Side-chain swaps in a nanobody against antitoxin HigA

The target, bacterial antitoxin HigA: MDDLDKYHEEQMAKDPEYAAAYRALQPEYDIIDALITARAEGNLTQRELAERCGMRQSALARIESGNANPTLKTLKQLAEGMGKELRISFV

The starting nanobody, numbered sequentially along its chain: QVQLVETGGGLVQPGGSLRLSCAASGFSISTADSGWARQVPGKGLEWVSYIPPLGLPGYQDSVKGRFTISRDNAKSTVYLQMNSLKPEDTAVYYCATKGRFRYFSGFGESWGQGTQVTVSS

All structures and binding effects here were computed rather than observed.

The first design, R100H in CDR3, was predicted to bind far worse than the start. The arginine had hydrogen-bonded to target Y22 and rested against Y22 and Y29. The variant could not be placed reliably, perhaps because the shorter histidine could not replace those contacts in this setting.

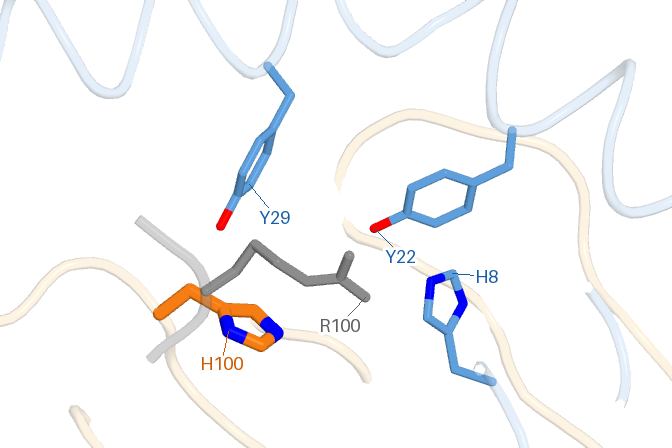
R100H near target H8, Y22 and Y29, with the old side chain gray, the new one orange and target residues blue. In every panel, a dashed line is a polar contact in that particular model; the text goes by what most predictions agree on, which may be fewer bonds.

Following R100S, predicted binding was severely impaired, and the binding mode became uncertain. Serine can form hydrogen bonds, but probably lacked the reach and surface to engage the two target tyrosines.

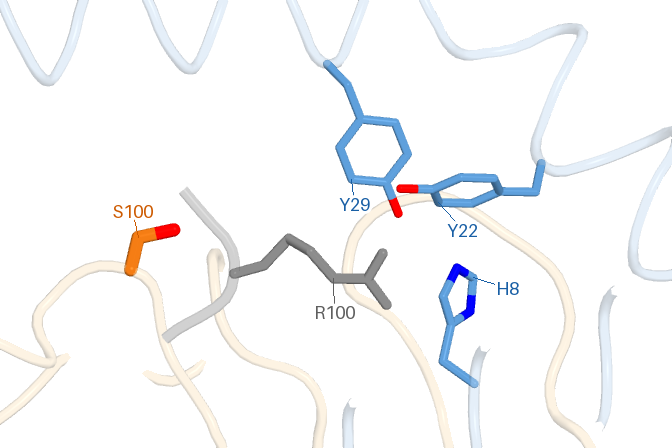
R100S laid onto the earlier pose, near target H8, Y22 and Y29.

A96I, F101R and E109L, all in CDR3, likely made a far poorer binder than the start. A96 had grazed target L4, F101 had lain against target Y29, I32 and D33, and E109 had hydrogen-bonded to L4's backbone, despite nearby acidic D3. Lost aromatic packing or the missing bond might explain why no dependable complex emerged.

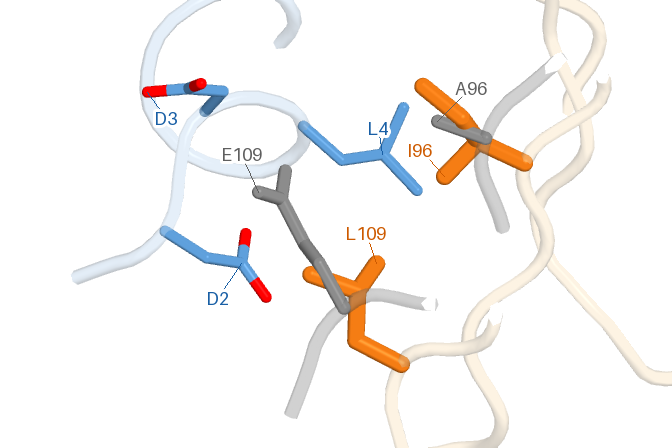
E109L and A96I near target D2, D3 and L4.

Y50N, in CDR2, was predicted to lower affinity sharply. The tyrosine had fitted against target L4, Y7, H8 and Y18, hydrogen-bonding to H8. The variant had no settled placement, suggesting that a small amide could not substitute for a broad ring.

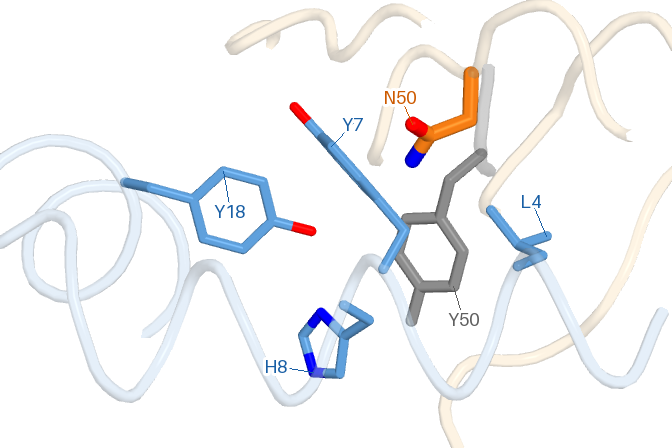
Y50N near target L4, Y7, H8 and Y18.

The CDR3 variant S105R was predicted to bind better than the start. Serine had made no lasting contact, whereas arginine formed a salt bridge with target D5. This charge pairing apparently outweighed the loss of binder R100's contacts with target Y22. It became the best design so far, and S105R was carried forward.

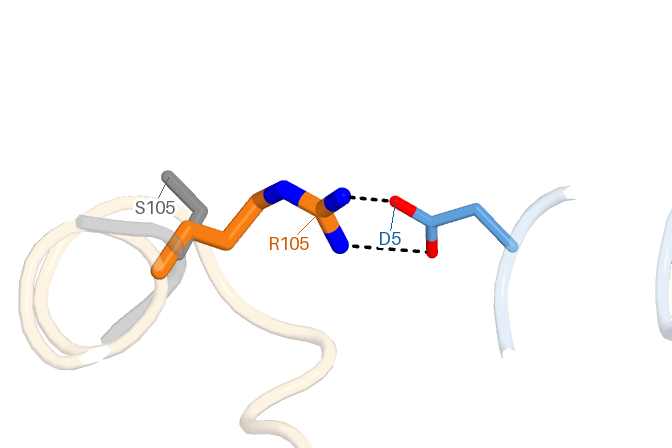
S105R beside target D5.

With G55A in CDR2, A96L and R105Y, the complex showed much weaker predicted binding and no clear geometry. G55 and A96 had only brushed target L25 and L4, respectively. Tyrosine could not keep the salt bridge to target D5, though crowding from the other swaps may also have mattered.

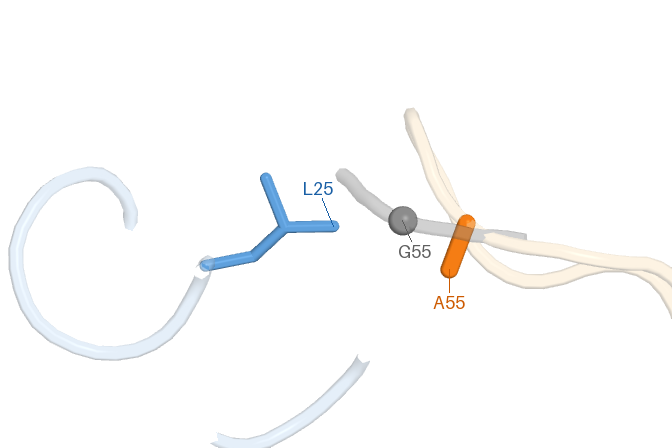
G55A beside target L25.

L54V and G58R in CDR2, with F104G in CDR3, likely gave a far poorer binder than the best design so far. L54 had nestled against target E28, Y29 and G66, F104 had covered target I36, and G58 had skimmed target Y7, Q11 and Y18. Reduced hydrophobic contact or arginine's bulk could each explain the unresolved placement.

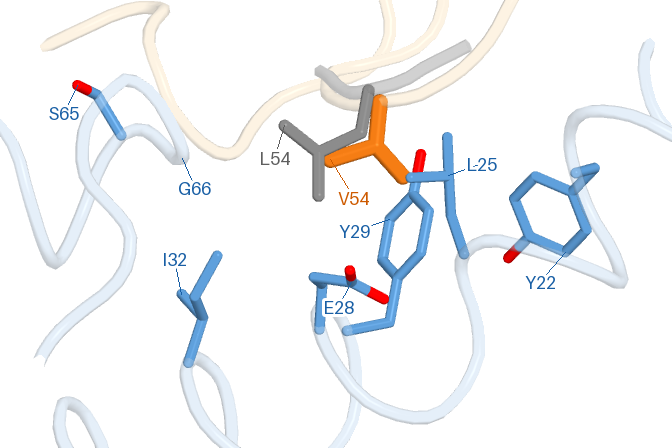
L54V laid onto the earlier pose, near target L25, E28, Y29 and G66.

T31Y in CDR1, Y50S and R102Y in CDR3 were together predicted to reduce affinity greatly, leaving the arrangement in doubt. T31 had been peripheral, near target I36 and E64. The other swaps removed the ring at 50 and R102's salt bridge to target D33, both plausible causes.

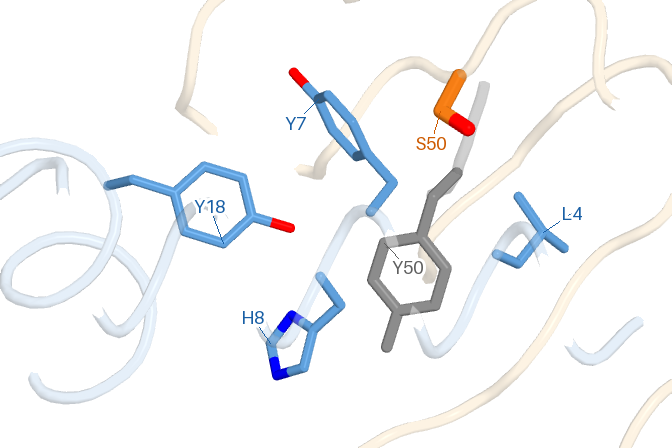
Y50S near target L4, Y7, H8 and Y18.

The design with S34R in CDR1 and P52I and L56Y in CDR2 was expected to bind far worse. S34 had lightly touched target L4, P52 had leaned on target Y18, and L56 on target E17 and A21. All three replacements were larger, so crowding may explain the lack of a credible fit.

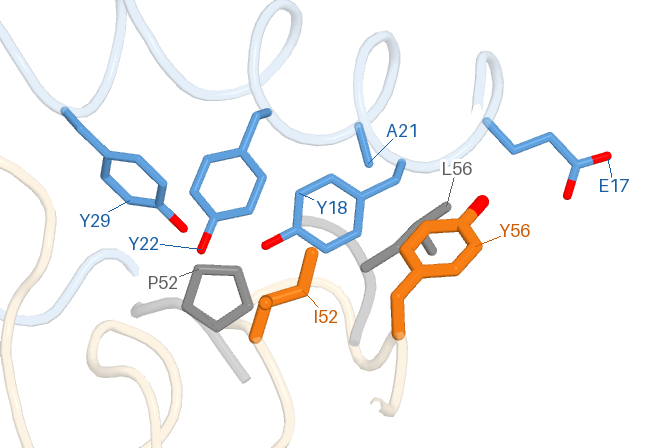
L56Y and P52I near target E17, Y18, A21 and Y29.

After S30H in CDR1, Y50I and G58D, predicted binding fell steeply, with no trustworthy orientation. S30 had touched target S65, and the aspartate introduced charge where glycine had lain near target Y7, Q11 and Y18. Like the earlier designs lacking Y50, this one suggested a need for that ring, although it did not isolate the swap.

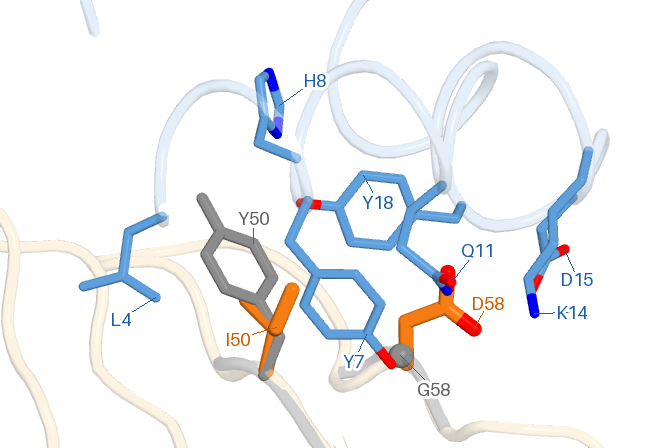
Y50I and G58D laid onto the earlier pose, near target L4, Y7, H8, Q11 and Y18.

R100Q likely produced a much poorer binder than the best design so far, in which the arginine lay against target H8 and Y29. Neutral, shorter glutamine gave no convincing complex, so arginine's reach or charge still seemed important in these surroundings.

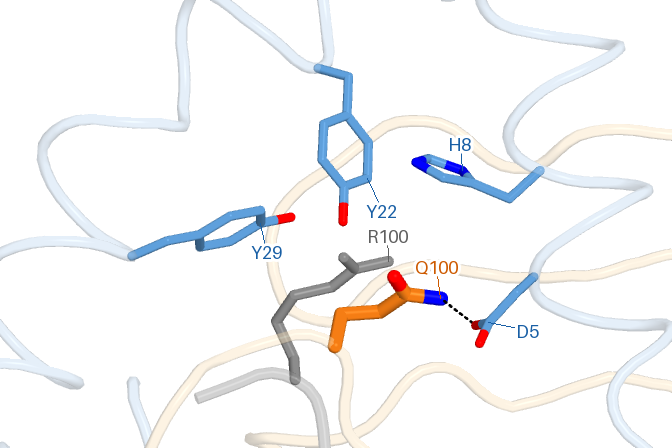
R100Q near target D5, H8, Y22 and Y29.

P52D was predicted to be strongly affinity-lowering. The position traded contact with target Y18 for packing and a hydrogen bond with target Y29. Binder L54 lost its backbone bond to Y29, while R100 left target H8 and bonded to Y22 again. These mixed changes did not readily explain so large a drop.

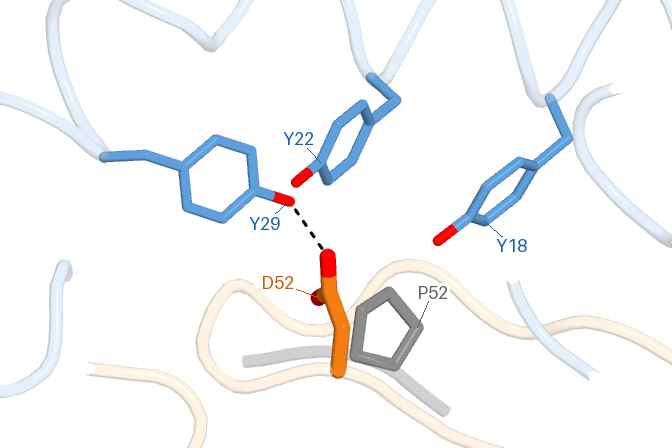
P52D near target Y18, Y22 and Y29.

The variant combining P57R in CDR2 with F101Y and Y103A in CDR3 was predicted to bind better. Position 57 still only grazed target Y18, Y101 kept the phenylalanine's contacts with target Y29, I32, D33 and I36, and A103 largely withdrew from target A40. Binder P53 took over the backbone bond to Y29 from L54, which gained contact with target L25 and I32. This resettling may have helped, but no single swap could be credited. All three were kept in the new best design so far.

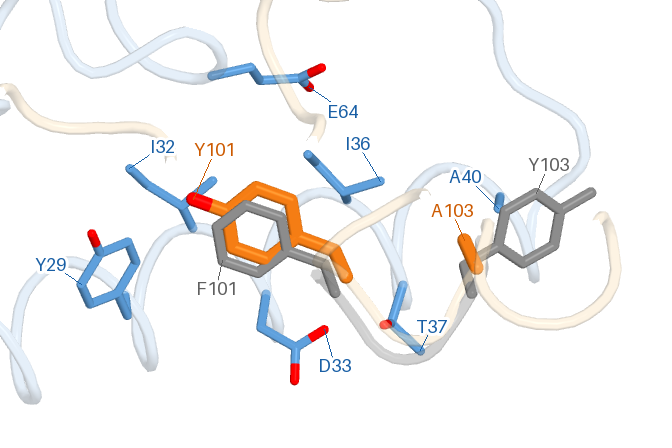
F101Y and Y103A near target Y29, I32, D33, I36 and A40.

Following P52D on this new background, modelled binding was impaired. Aspartate again hydrogen-bonded to target Y29, which proline had hardly touched. However, binder P53 lost its bond and packing with Y29, and L54 left target I32, so the new bond seemed to come at its neighbors' expense.

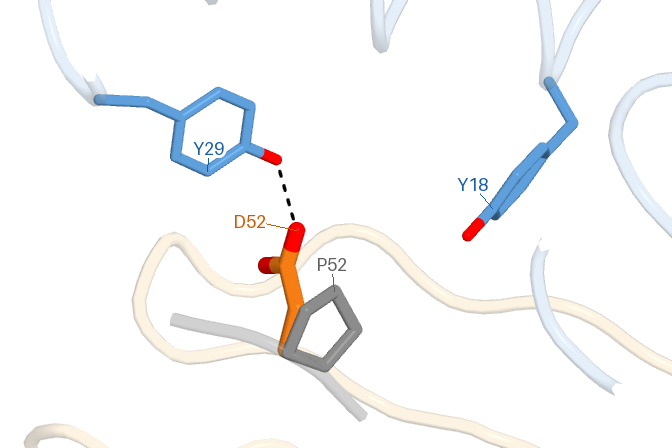
P52D near target Y18 and Y29.

G35H in CDR1, R100D and R102K likely made a far poorer binder, and its position on the target was unclear. G35 had just reached target L4, R100 had engaged target Y22 and Y29, and R102 had met target D33 and T37. Added bulk, reversed charge beside an acidic surface, or loss of arginine's forked tip could each have contributed.

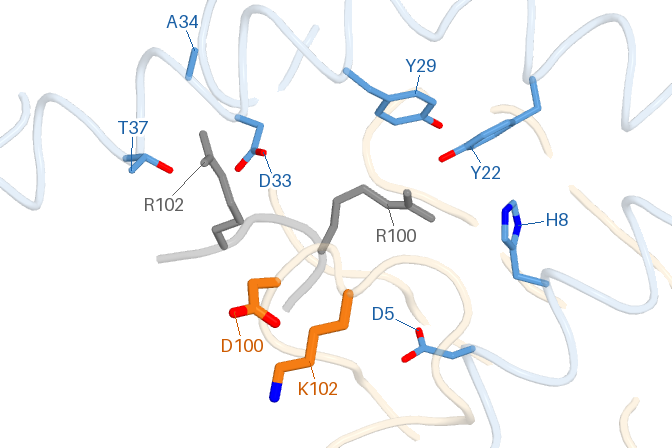
R102K and R100D laid onto the earlier pose, near target Y22, Y29, D33 and T37.

G58A was predicted to preserve affinity. The added methyl group turned glancing contact into packing against target Q11 and Y18. There was evidently room for it, but no clear benefit, and the swap was not retained.

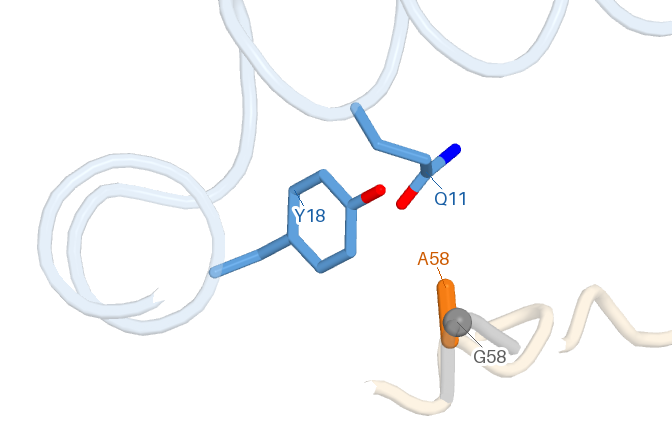
G58A beside target Q11 and Y18.

The design joining P52D, G58A and R100H was expected to bind better than the best design so far. D52 hydrogen-bonded to target Y29 and A58 met target Q11 and Y18. H100 stayed against Y29 without arginine's bond to target Y22. Binder Y50 lost packing with target H8 and Y18, and P53 lost its bond to Y29. None of these swaps had helped alone, although R100H had been tried only in the starting design. The shorter histidine may have suited the aspartate's approach to the same tyrosine, but the contacts did not establish this. All three were carried forward.

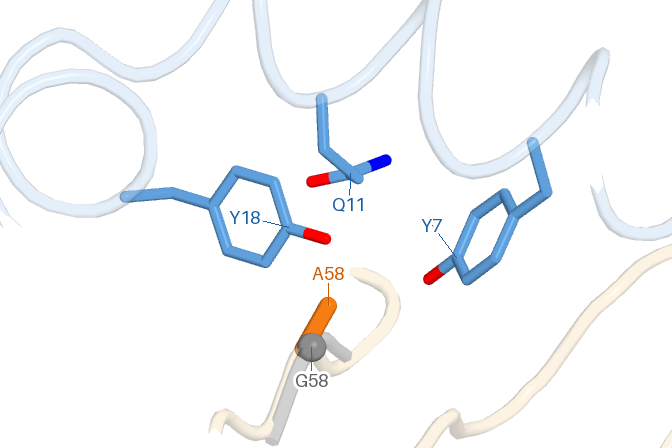
G58A near target Y7, Q11 and Y18.

R57T left predicted binding essentially unchanged. Both side chains made only marginal contact with target Y18, suggesting that arginine's charge mattered little here. R57 stayed.

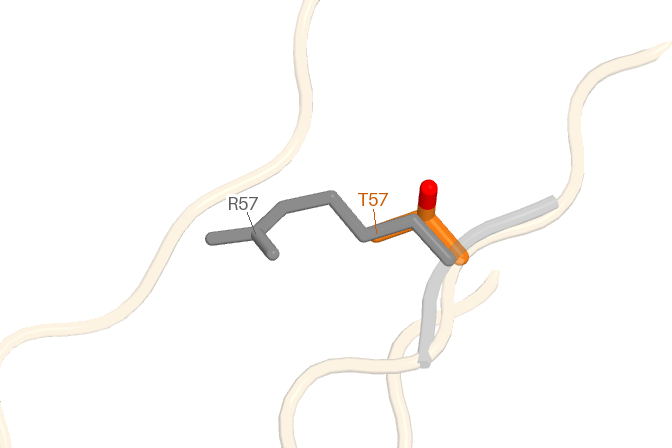
R57T, with no target residue close enough to be drawn.

D33G, in the binder's CDR1, likely gave a far poorer binder, with no reliable placement. The aspartate had sat near the like charge of target D5, so the contacts did not explain why removing it hurt. Glycine may have loosened the loop.

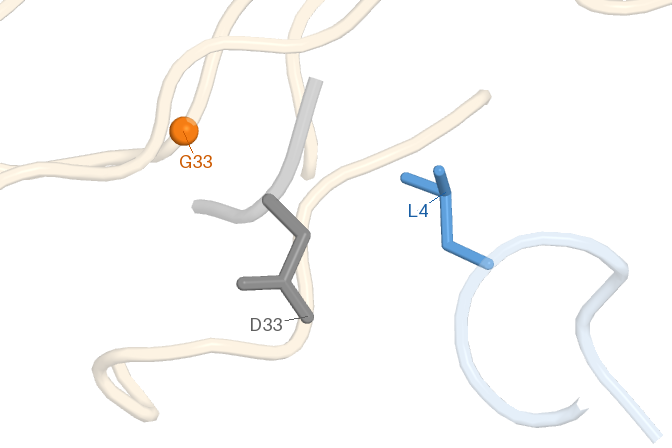
Binder D33G near target L4.

The overall best design carried P52D, P57R, G58A, R100H, F101Y, Y103A and S105R. It was predicted to bind far better than the start, with a confidently modelled interface.

Its sequence: QVQLVETGGGLVQPGGSLRLSCAASGFSISTADSGWARQVPGKGLEWVSYIDPLGLRAYQDSVKGRFTISRDNAKSTVYLQMNSLKPEDTAVYYCATKGHYRAFRGFGESWGQGTQVTVSS

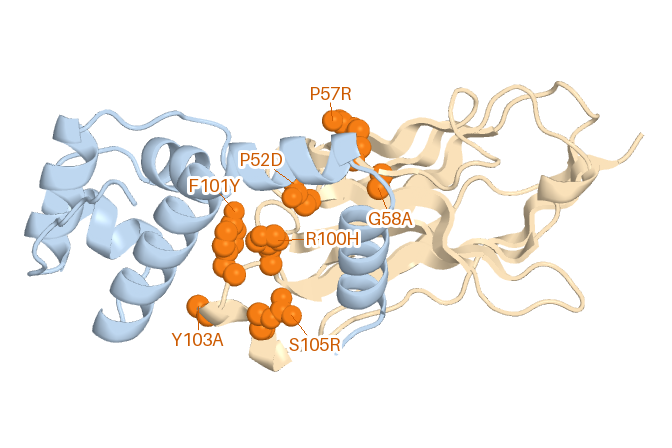
The final complex, with the target pale blue, the binder pale orange and side chains that differ from the start as orange spheres.

The predictions favored basic side chains facing HigA's acidic residues: binder K98 and R105 at target D5, R102 at target D33, and K64 at target D15. Of these, only the benefit of R105 was isolated. They also favored aromatic and aliphatic cover, with binder W47 and Y50 on target L4 and Y7, Y101 on Y29, I32 and I36, F104 on I36, and leucines at 54 and 56 on the patches around L25 and Y18.

Near target Y29, the preference depended on context. Aspartate at binder position 52 and histidine at 100 were favored when combined with a small alanine at 58, though each fared poorly as a lone swap in earlier designs. The predictions argued against giving up the ring at 50, putting serine or glutamine at 100, or replacing binder D33 with glycine. Less certainly, since those swaps came in groups, they discouraged replacing R102 or adding bulk at 34, 35, 58 and 96.